Designing a minibinder against a DUF924 protein

The target is a DUF924 domain-containing protein from Pseudomonadota, and the sequence used here may be just one domain of it.

Target sequence: MGIWFASGRALDDLCQPFAPVVRELKADPPSLVGGEWDTLEGKVAKVLLGDQLSRSCFRGSAEAFSYDPIARQLVRELVSAQEIEATLTLPAAILYLLPWALAHSEDLADLERACEVIDMAIKAYPDFKLFEGRNKQAVNQHRQVLQKFGRYPQRNTDFGRPSTQAELAWLADKDNLPTWAGGKLPFDRPI

The site is largely helical and hydrophobic. Target Leu14, Pro17, Phe18 and Val21 lie along one stretch, and Trp37, Val44 and Ala45 along another, accompanied by the acidic Glu36 and Glu41. Loops contribute Trp4, Leu90 and Pro91. The binder has 65 residues and meets this surface with its second and third helices.

Starting binder: MTIEEVEKIIEENPDLSFEEIAKLIPEAIVELIRHAEEEEEDVEELEEELKSLLEKFNKIMERRR

Computed backbone of the complex, before any changes:
């Protein structure tokens, strides 16, 4: 399943020397702007760096999440009313990456837009089973967590924010804690 | 630029800093995306190309240390 959906320890180790490349997203002065970086492919490359490679490079640290605002904003633009038609021409394997940047948001509206985009992708690529079988299921589970807590409680320690008692109970109940939050609940089960 | 073209530039310019090299690599990721479009790659093919790019980058950096 690879880097898009799961990361093994070996993949994280492979990415460790790549950290300075991910950090170019926040270069001062900016380095990944203008020209090719404003194209569809340039934006996709930055989403890959900011949402996926950042997690492999910085797992266990708040830095892993710190590029999310960049990746999220790029995907919001790519799936805007103005750009969605062009974005849906991307091959399914690439289009499949984009909802994850929205799903990592703690803004419920981003999760709702991700679901809409996945539904459009299903129509555009009916033979690509991962949109319905993985994207939609996992994004729905993320949405349920936000509906319940308003945030992702598994990030509280990394962000230096206190957990509520309900959040602590949820985090401790590993059989009902989603795998992406550190538990055992498969991505396709309800919260 | 492809990762192979980046490698050539790095070999031809031994004085490039690690910071300067890090600025070239994102171009290789753009080219990886374009290649996946041209070849209509599936998820597994795209993942293998990304792994290959990461492995080549690591070898480049090992040779410069």
């Amino acid at each position: 399943m690879g880097i898009w959906f799961a990361s093994g320890r070996a993949l994280d180790d492979l990415c460790q020397p790549f950290a300075p490349v991910v950090r170019e997203l926040k270069a001062d002065p900016p380095s990944l702007v203008g020209g090719e970086w404003d194209t569809l492919e340039g934006k996709v490359a930055k989403v890959l760096l900011g949402d996926q490679l950042s997690r492999s490079c910085f797992r266990g640290s708040a830095e892993a999440f710190s590029y999310d605002p960049i990746a999220r904003q790029l995907v919001r633009e790519l799936v805007s009313a103005q750009e969605i038609e062009a974005t849906l021409t991307l091959p399914a394997a690439i289009l499949y990456l984009l909802p994850w940047a929205l799903a990592h948001s703690e803004d419920l509206a981003d999760l709702e837009r991700a679901c809409e985009v996945i539904d459009m992708a299903i129509k555009a690529y009916p033979d690509f089973k991962l949109f319905e079988g993985r994207n939609k299921q996992a994004v729905n589970q993320h949405r349920q967590v936000l509906q319940k807590f308003g945030r992702y409680p598994q990030r509280n320690t990394d962000f230096g924010r206190p957990s509520t008692q309900a959040e602590l109970a949820w985090l401790a109940d590993k059989d009902n804690l989603p795998t992406w939050a550190g538990g055992k609940l498969p991505f396709d089960r309800p919260i | 630029m492809t990762i192979e073209e980046v490698e050539k530039i790095i070999e031809e310019n031994p004085d490039l800093s690690f910071e300067e090299i890090a600025k070239l690599i994102p171009e290789a990721i753009v080219e990886l995306i374009r290649h996946a479009e041209e070849e209509e790659e599936d998820v597994e093919e795209l993942e293998e190309e990304l792994k290959s790019l990461l492995e080549k980058f690591n070898k480049i950096m090992e040779r410069r240390r």

All structures and all effects on binding described here come from computation, not from experiment. Each candidate carries one mutation in the binder and is compared with the template, meaning the best design so far.

The first candidate carries L54V. In the starting design, Leu54 on the binder's third helix rests against target Leu14, Cys15 and Phe18. Predicted binding is far weaker, and no reliable pose emerges. Valine is also hydrophobic, but it is shorter and branches close to the backbone, so it probably fills this spot less well and supports the helix less. The template keeps leucine.

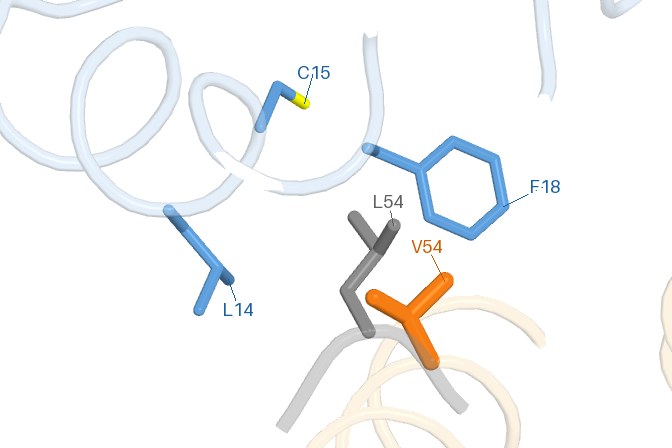
L54V, with the two designs superposed, near target Leu14, Cys15 and Phe18; the old side chain is gray, the new one orange and the target's residues blue. In every panel, a dashed line is a polar contact in that particular model; only those that persist from model to model count as bonds in the text.

E47L changes a glutamate on the same helix that touches target Gly2, at the start of the target chain. This candidate ranks far worse, and the mutation is dropped. The model cannot place the binder with confidence, so there are no new contacts to examine, and the one old contact does little to explain so large an effect.

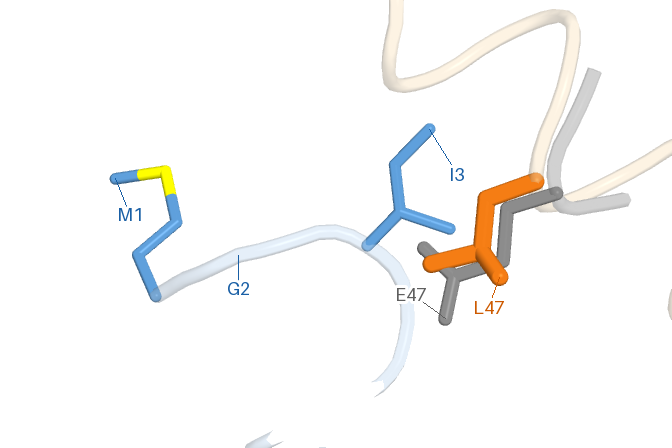
E47L near target Met1, Gly2 and Ile3.

E37I is on the second helix, where binder Glu37 touches target Pro91 and lies against target Glu41, another negative charge. Predicted affinity is much higher. Ile37 packs against target Leu90 and Pro91, while binder Val30 and Ile33 add contacts with target Gly42 and Ala45, respectively. Binder Glu27 loses target Trp37, and binder Lys51 loses target Leu14. The gain likely has two sources: a repulsion between carboxylates is removed, and a nonpolar side chain now meets a nonpolar loop. This candidate becomes the template.

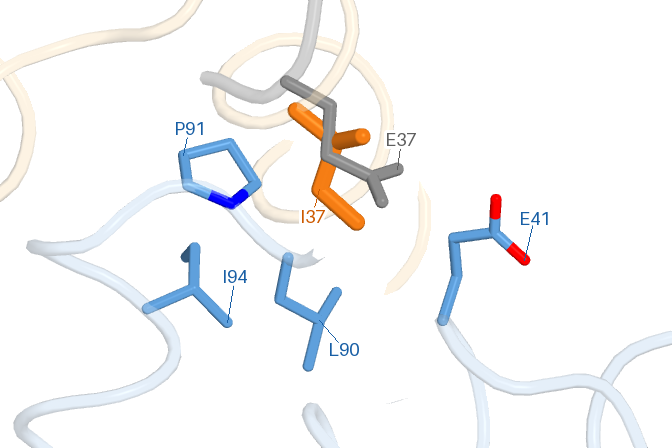
E37I among target Glu41, Leu90, Pro91 and Ile94.

V30P replaces a valine in the middle of the second helix that contacts target Glu36, Trp37, Glu41 and Gly42. The mutation is predicted to destabilize the complex severely, and it leaves no dependable pose. Proline lacks the amide hydrogen needed for a helical hydrogen bond, so it probably distorts a helix that carries much of the interface. Valine stays.

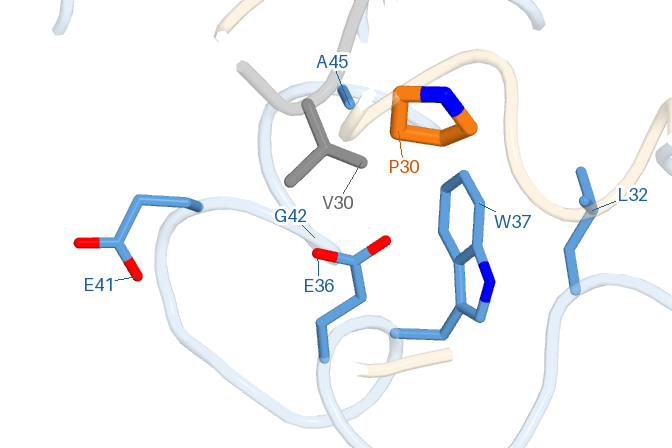
V30P, with the two designs superposed, near target Glu36, Trp37, Glu41 and Gly42.

One turn along, R34M changes an arginine that forms a salt bridge with target Glu36 and leans on target Glu41. Predicted binding is greatly reduced, with no convincing placement of the binder. Methionine is long and flexible like arginine but has no charge, which suggests that this acidic patch needs a positive partner here. The arginine is retained.

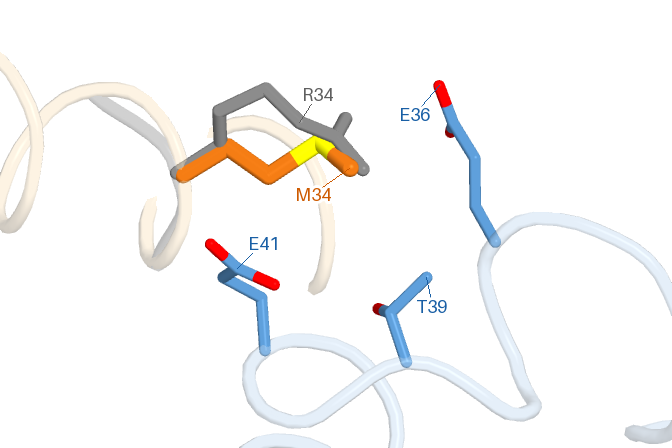
R34M beside target Glu36, Thr39 and Glu41.

L50D returns to the third helix, where the template's Leu50 only grazes target Ile3, Phe5 and Leu53. The candidate ranks far worse and is set aside. The binder adopts a different pose, in which Asp50 makes no lasting contact with the target. Even a lightly touching residue can face nonpolar surroundings, and the likely problem is the cost of stripping water from a carboxylate in such a place.

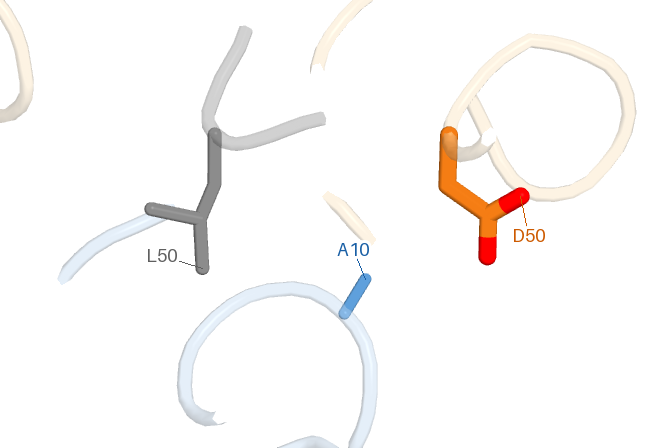
L50D, with the two designs superposed, and target Ala10.

E47L now appears on the template containing Ile37, in which binder Glu47 touches target Phe5. Predicted binding is essentially unchanged. Leu47 contacts target Ile3, binder Lys51 regains target Leu14, and binder Leu54 loses target Cys15. The same mutation ranked far worse in the starting design, so its effect depends on the background. Perhaps the improved second helix holds the pose well enough to tolerate it. Leucine brings no advantage in either case, and Glu47 remains.

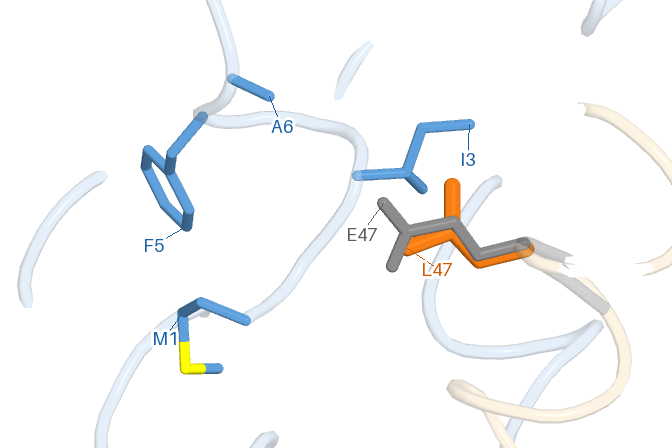
E47L near target Met1, Ile3, Phe5 and Ala6.

E27K reverses the charge of a second-helix glutamate that sits close to the like-charged target Glu36. Predicted affinity is much lower. Lys27 does form a salt bridge with Glu36, and the only loss elsewhere is the contact between binder Ala22 and target Val21. These contacts do not explain the size of the drop. An attractive-looking charge pair is no guarantee of a better prediction, and the template keeps Glu27.

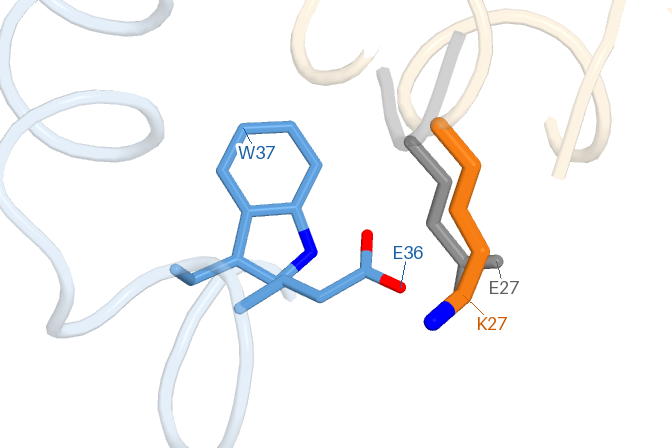
E27K beside target Glu36 and Trp37.

A22D alters an alanine near the start of the second helix that rests on target Pro20 and Val21. The candidate ranks about the same as the template. Asp22 keeps both contacts, binder Lys51 picks up target Leu14, and binder Ile29 loses target Leu49. This position is probably exposed enough for a charged group to stay in water. With no clear gain, the mutation is not adopted.

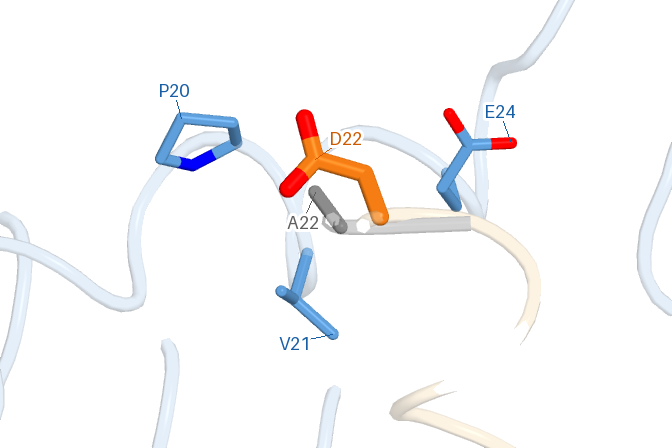
A22D near target Pro20, Val21 and Glu24.

I33V shortens a second-helix isoleucine that lies against target Glu41, Val44 and Ala45. Predicted affinity hardly moves. Val33 reaches the same residues, and binder Lys51 gains a contact with target Leu11. Both side chains are nonpolar and branched near the backbone, and isoleucine's extra carbon seems to add little here. The template is left as it is.

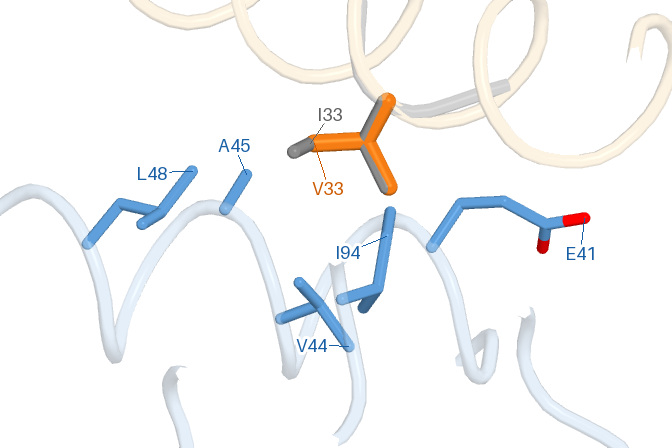
I33V among target Glu41, Val44, Ala45 and Ile94.

E55Y puts an aromatic ring in place of a third-helix glutamate that touches target Leu14. Predicted binding stays about level. Tyr55 merely brushes Leu14, so the larger side chain apparently finds little extra surface to cover at this edge of the site. Glu55 is kept.

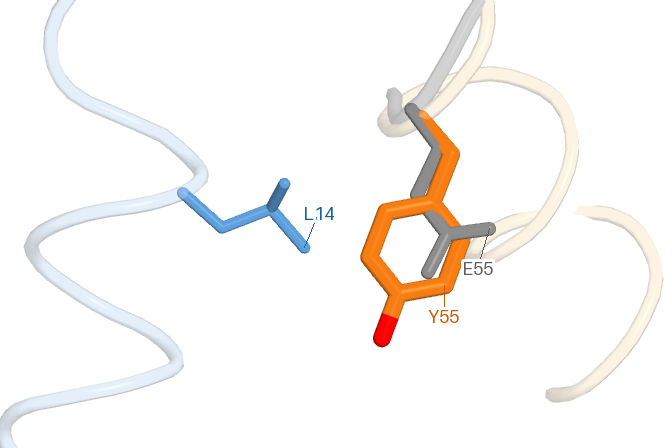
E55Y beside target Leu14.

A36D changes a second-helix alanine that makes only faint contact with target Pro91 and Ile94. Predicted binding is far weaker, and the binder has no well-defined pose. Aspartate probably forces extra bulk and a negative charge against nonpolar residues, and it favors a helix less than alanine does. As at binder position 50, light contact does not mean that a position is free to change. Alanine stays.

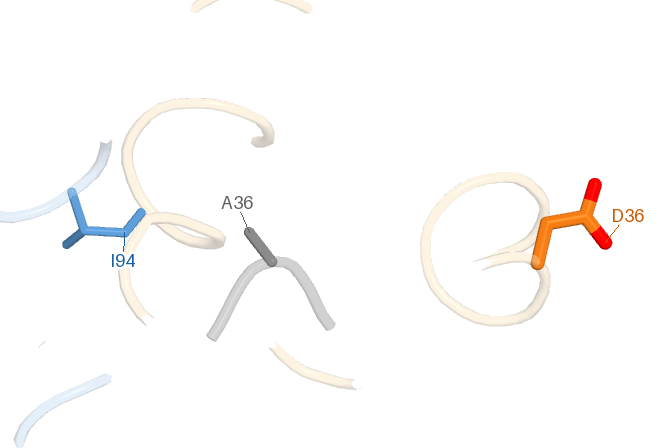
A36D, with the two designs superposed, near target Ile94.

I37Y revisits the binder isoleucine that packs against target Leu90 and Pro91. The mutation is predicted to destabilize the complex markedly. Tyr37 touches the same residues, but the surroundings shift. Binder Pro26, Ile33 and Lys51 gain target Leu49, Ile94 and Leu11, respectively, while binder Glu27 moves away from target Glu36 and binder Leu54 loses target Cys15. The contacts give no clear cause, though the large ring and its hydroxyl may fit the loop less well. Being uncharged is evidently not enough at this position, and Ile37 is retained.

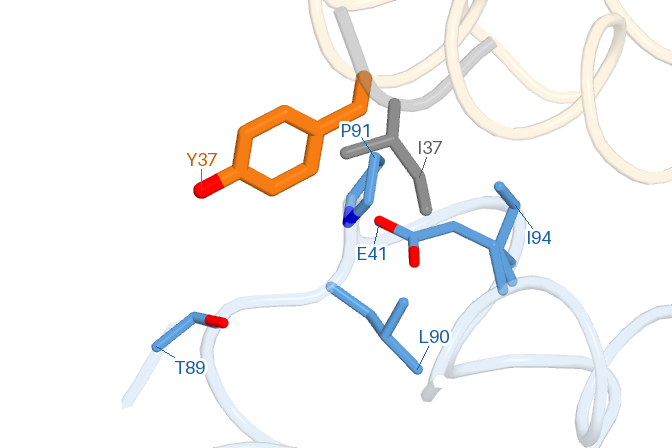
I37Y among target Glu41, Leu90, Pro91 and Ile94.

V30A trims the binder valine that contacts target Glu36, Trp37, Glu41 and Gly42. This candidate ranks roughly level with the template. Ala30 keeps only Trp37, but binder Pro26 gains target Leu49 and binder Glu27 gains target Trp37, while binder Val43 loses target Leu130. The neighbors may make up for the smaller side chain. The result supports the inference that proline's trouble here lies in the backbone, not in the loss of valine's contacts. The template keeps Val30.

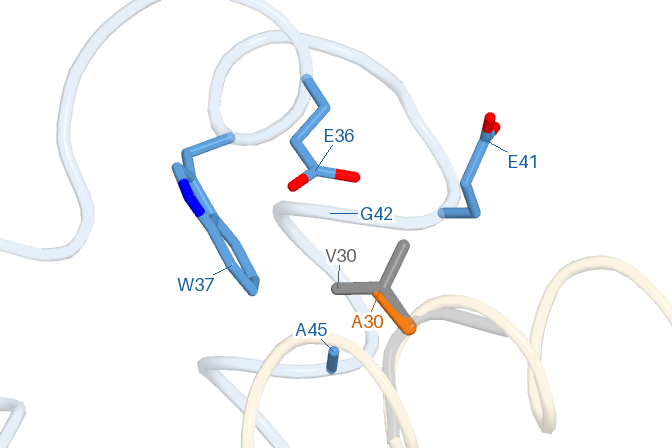
V30A near target Glu36, Trp37, Glu41, Gly42 and Ala45.

F57L replaces a third-helix phenylalanine that spans target Pro17, Phe18 and Val21. Predicted binding is reduced. Leu57 reaches only Phe18. Binder Asn58 shifts from target Pro17 to Phe18, binder Leu53 loses Phe18, and binder Leu54 loses target Cys15. The broad, flat ring probably covers this patch in a way leucine cannot, and may also help seat its neighbors. Phenylalanine stays.

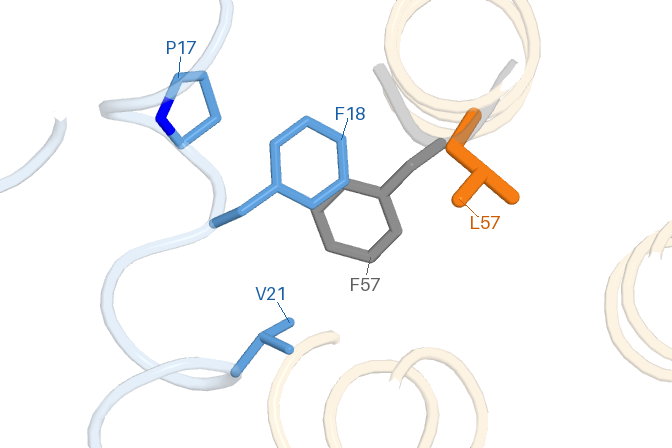
F57L against target Pro17, Phe18 and Val21.

A22N gives a neutral amide to the binder position where alanine touches target Pro20 and Val21. Predicted binding is stronger. Asn22 keeps both contacts, and the neighboring binder Lys23 forms a salt bridge with target Glu24. Binder Lys51 gains target Leu14 and binder Ile29 loses target Leu49, but both changes also accompany A22D, so the salt bridge is the likelier explanation. Asparagine may allow that pairing without bringing a negative charge near Glu24, as aspartate would. This candidate becomes the template.

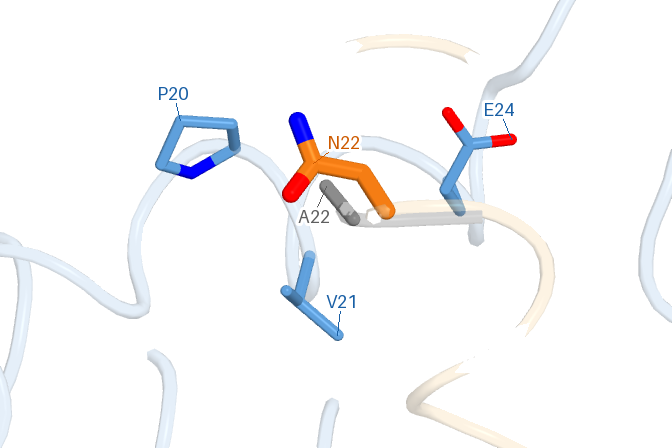
A22N near target Pro20, Val21 and Glu24.

The best design overall therefore carries E37I and A22N. It ranks far better than the starting design, and its interface is predicted with confidence.

Final binder: MTIEEVEKIIEENPDLSFEEINKLIPEAIVELIRHAIEEEEDVEELEEELKSLLEKFNKIMERRR

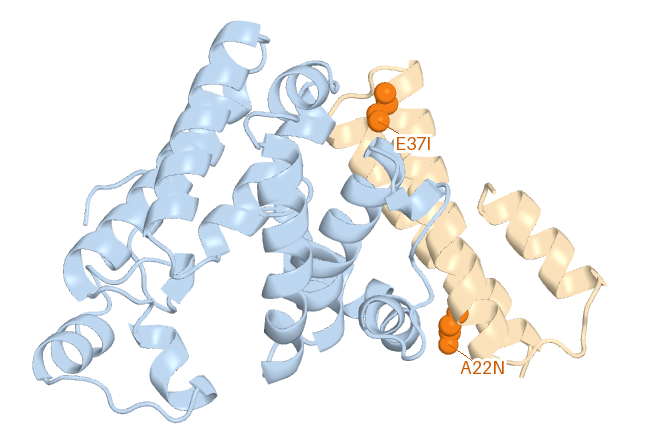
The whole final complex, with the target in pale blue, the binder in pale orange and the side chains that differ from the start as orange spheres.

For this target, the predictions favor two intact helices with well-fitted nonpolar side chains. On the binder's third helix, they favor leucine at 54 and an aromatic ring at 57, covering the patch around target Phe18, with leucine kept at 50. On the second helix, they favor isoleucine at 37 against target Leu90 and Pro91, a small alanine at 36, and a positively charged arginine at 34 facing target Glu36. At the edge, they favor a neutral asparagine at 22, with Lys23 paired to target Glu24. Binder positions 30 and 33 accept somewhat smaller nonpolar residues, position 55 accepts tyrosine without benefit, and position 47 tolerates leucine only in the design containing Ile37.

The predictions disfavor acidic residues at binder positions 36, 37 and 50, tyrosine at 37, proline at 30, loss of the charge at 34, and smaller side chains at 54 or 57. They also disfavor lysine at 27, despite the salt bridge it makes.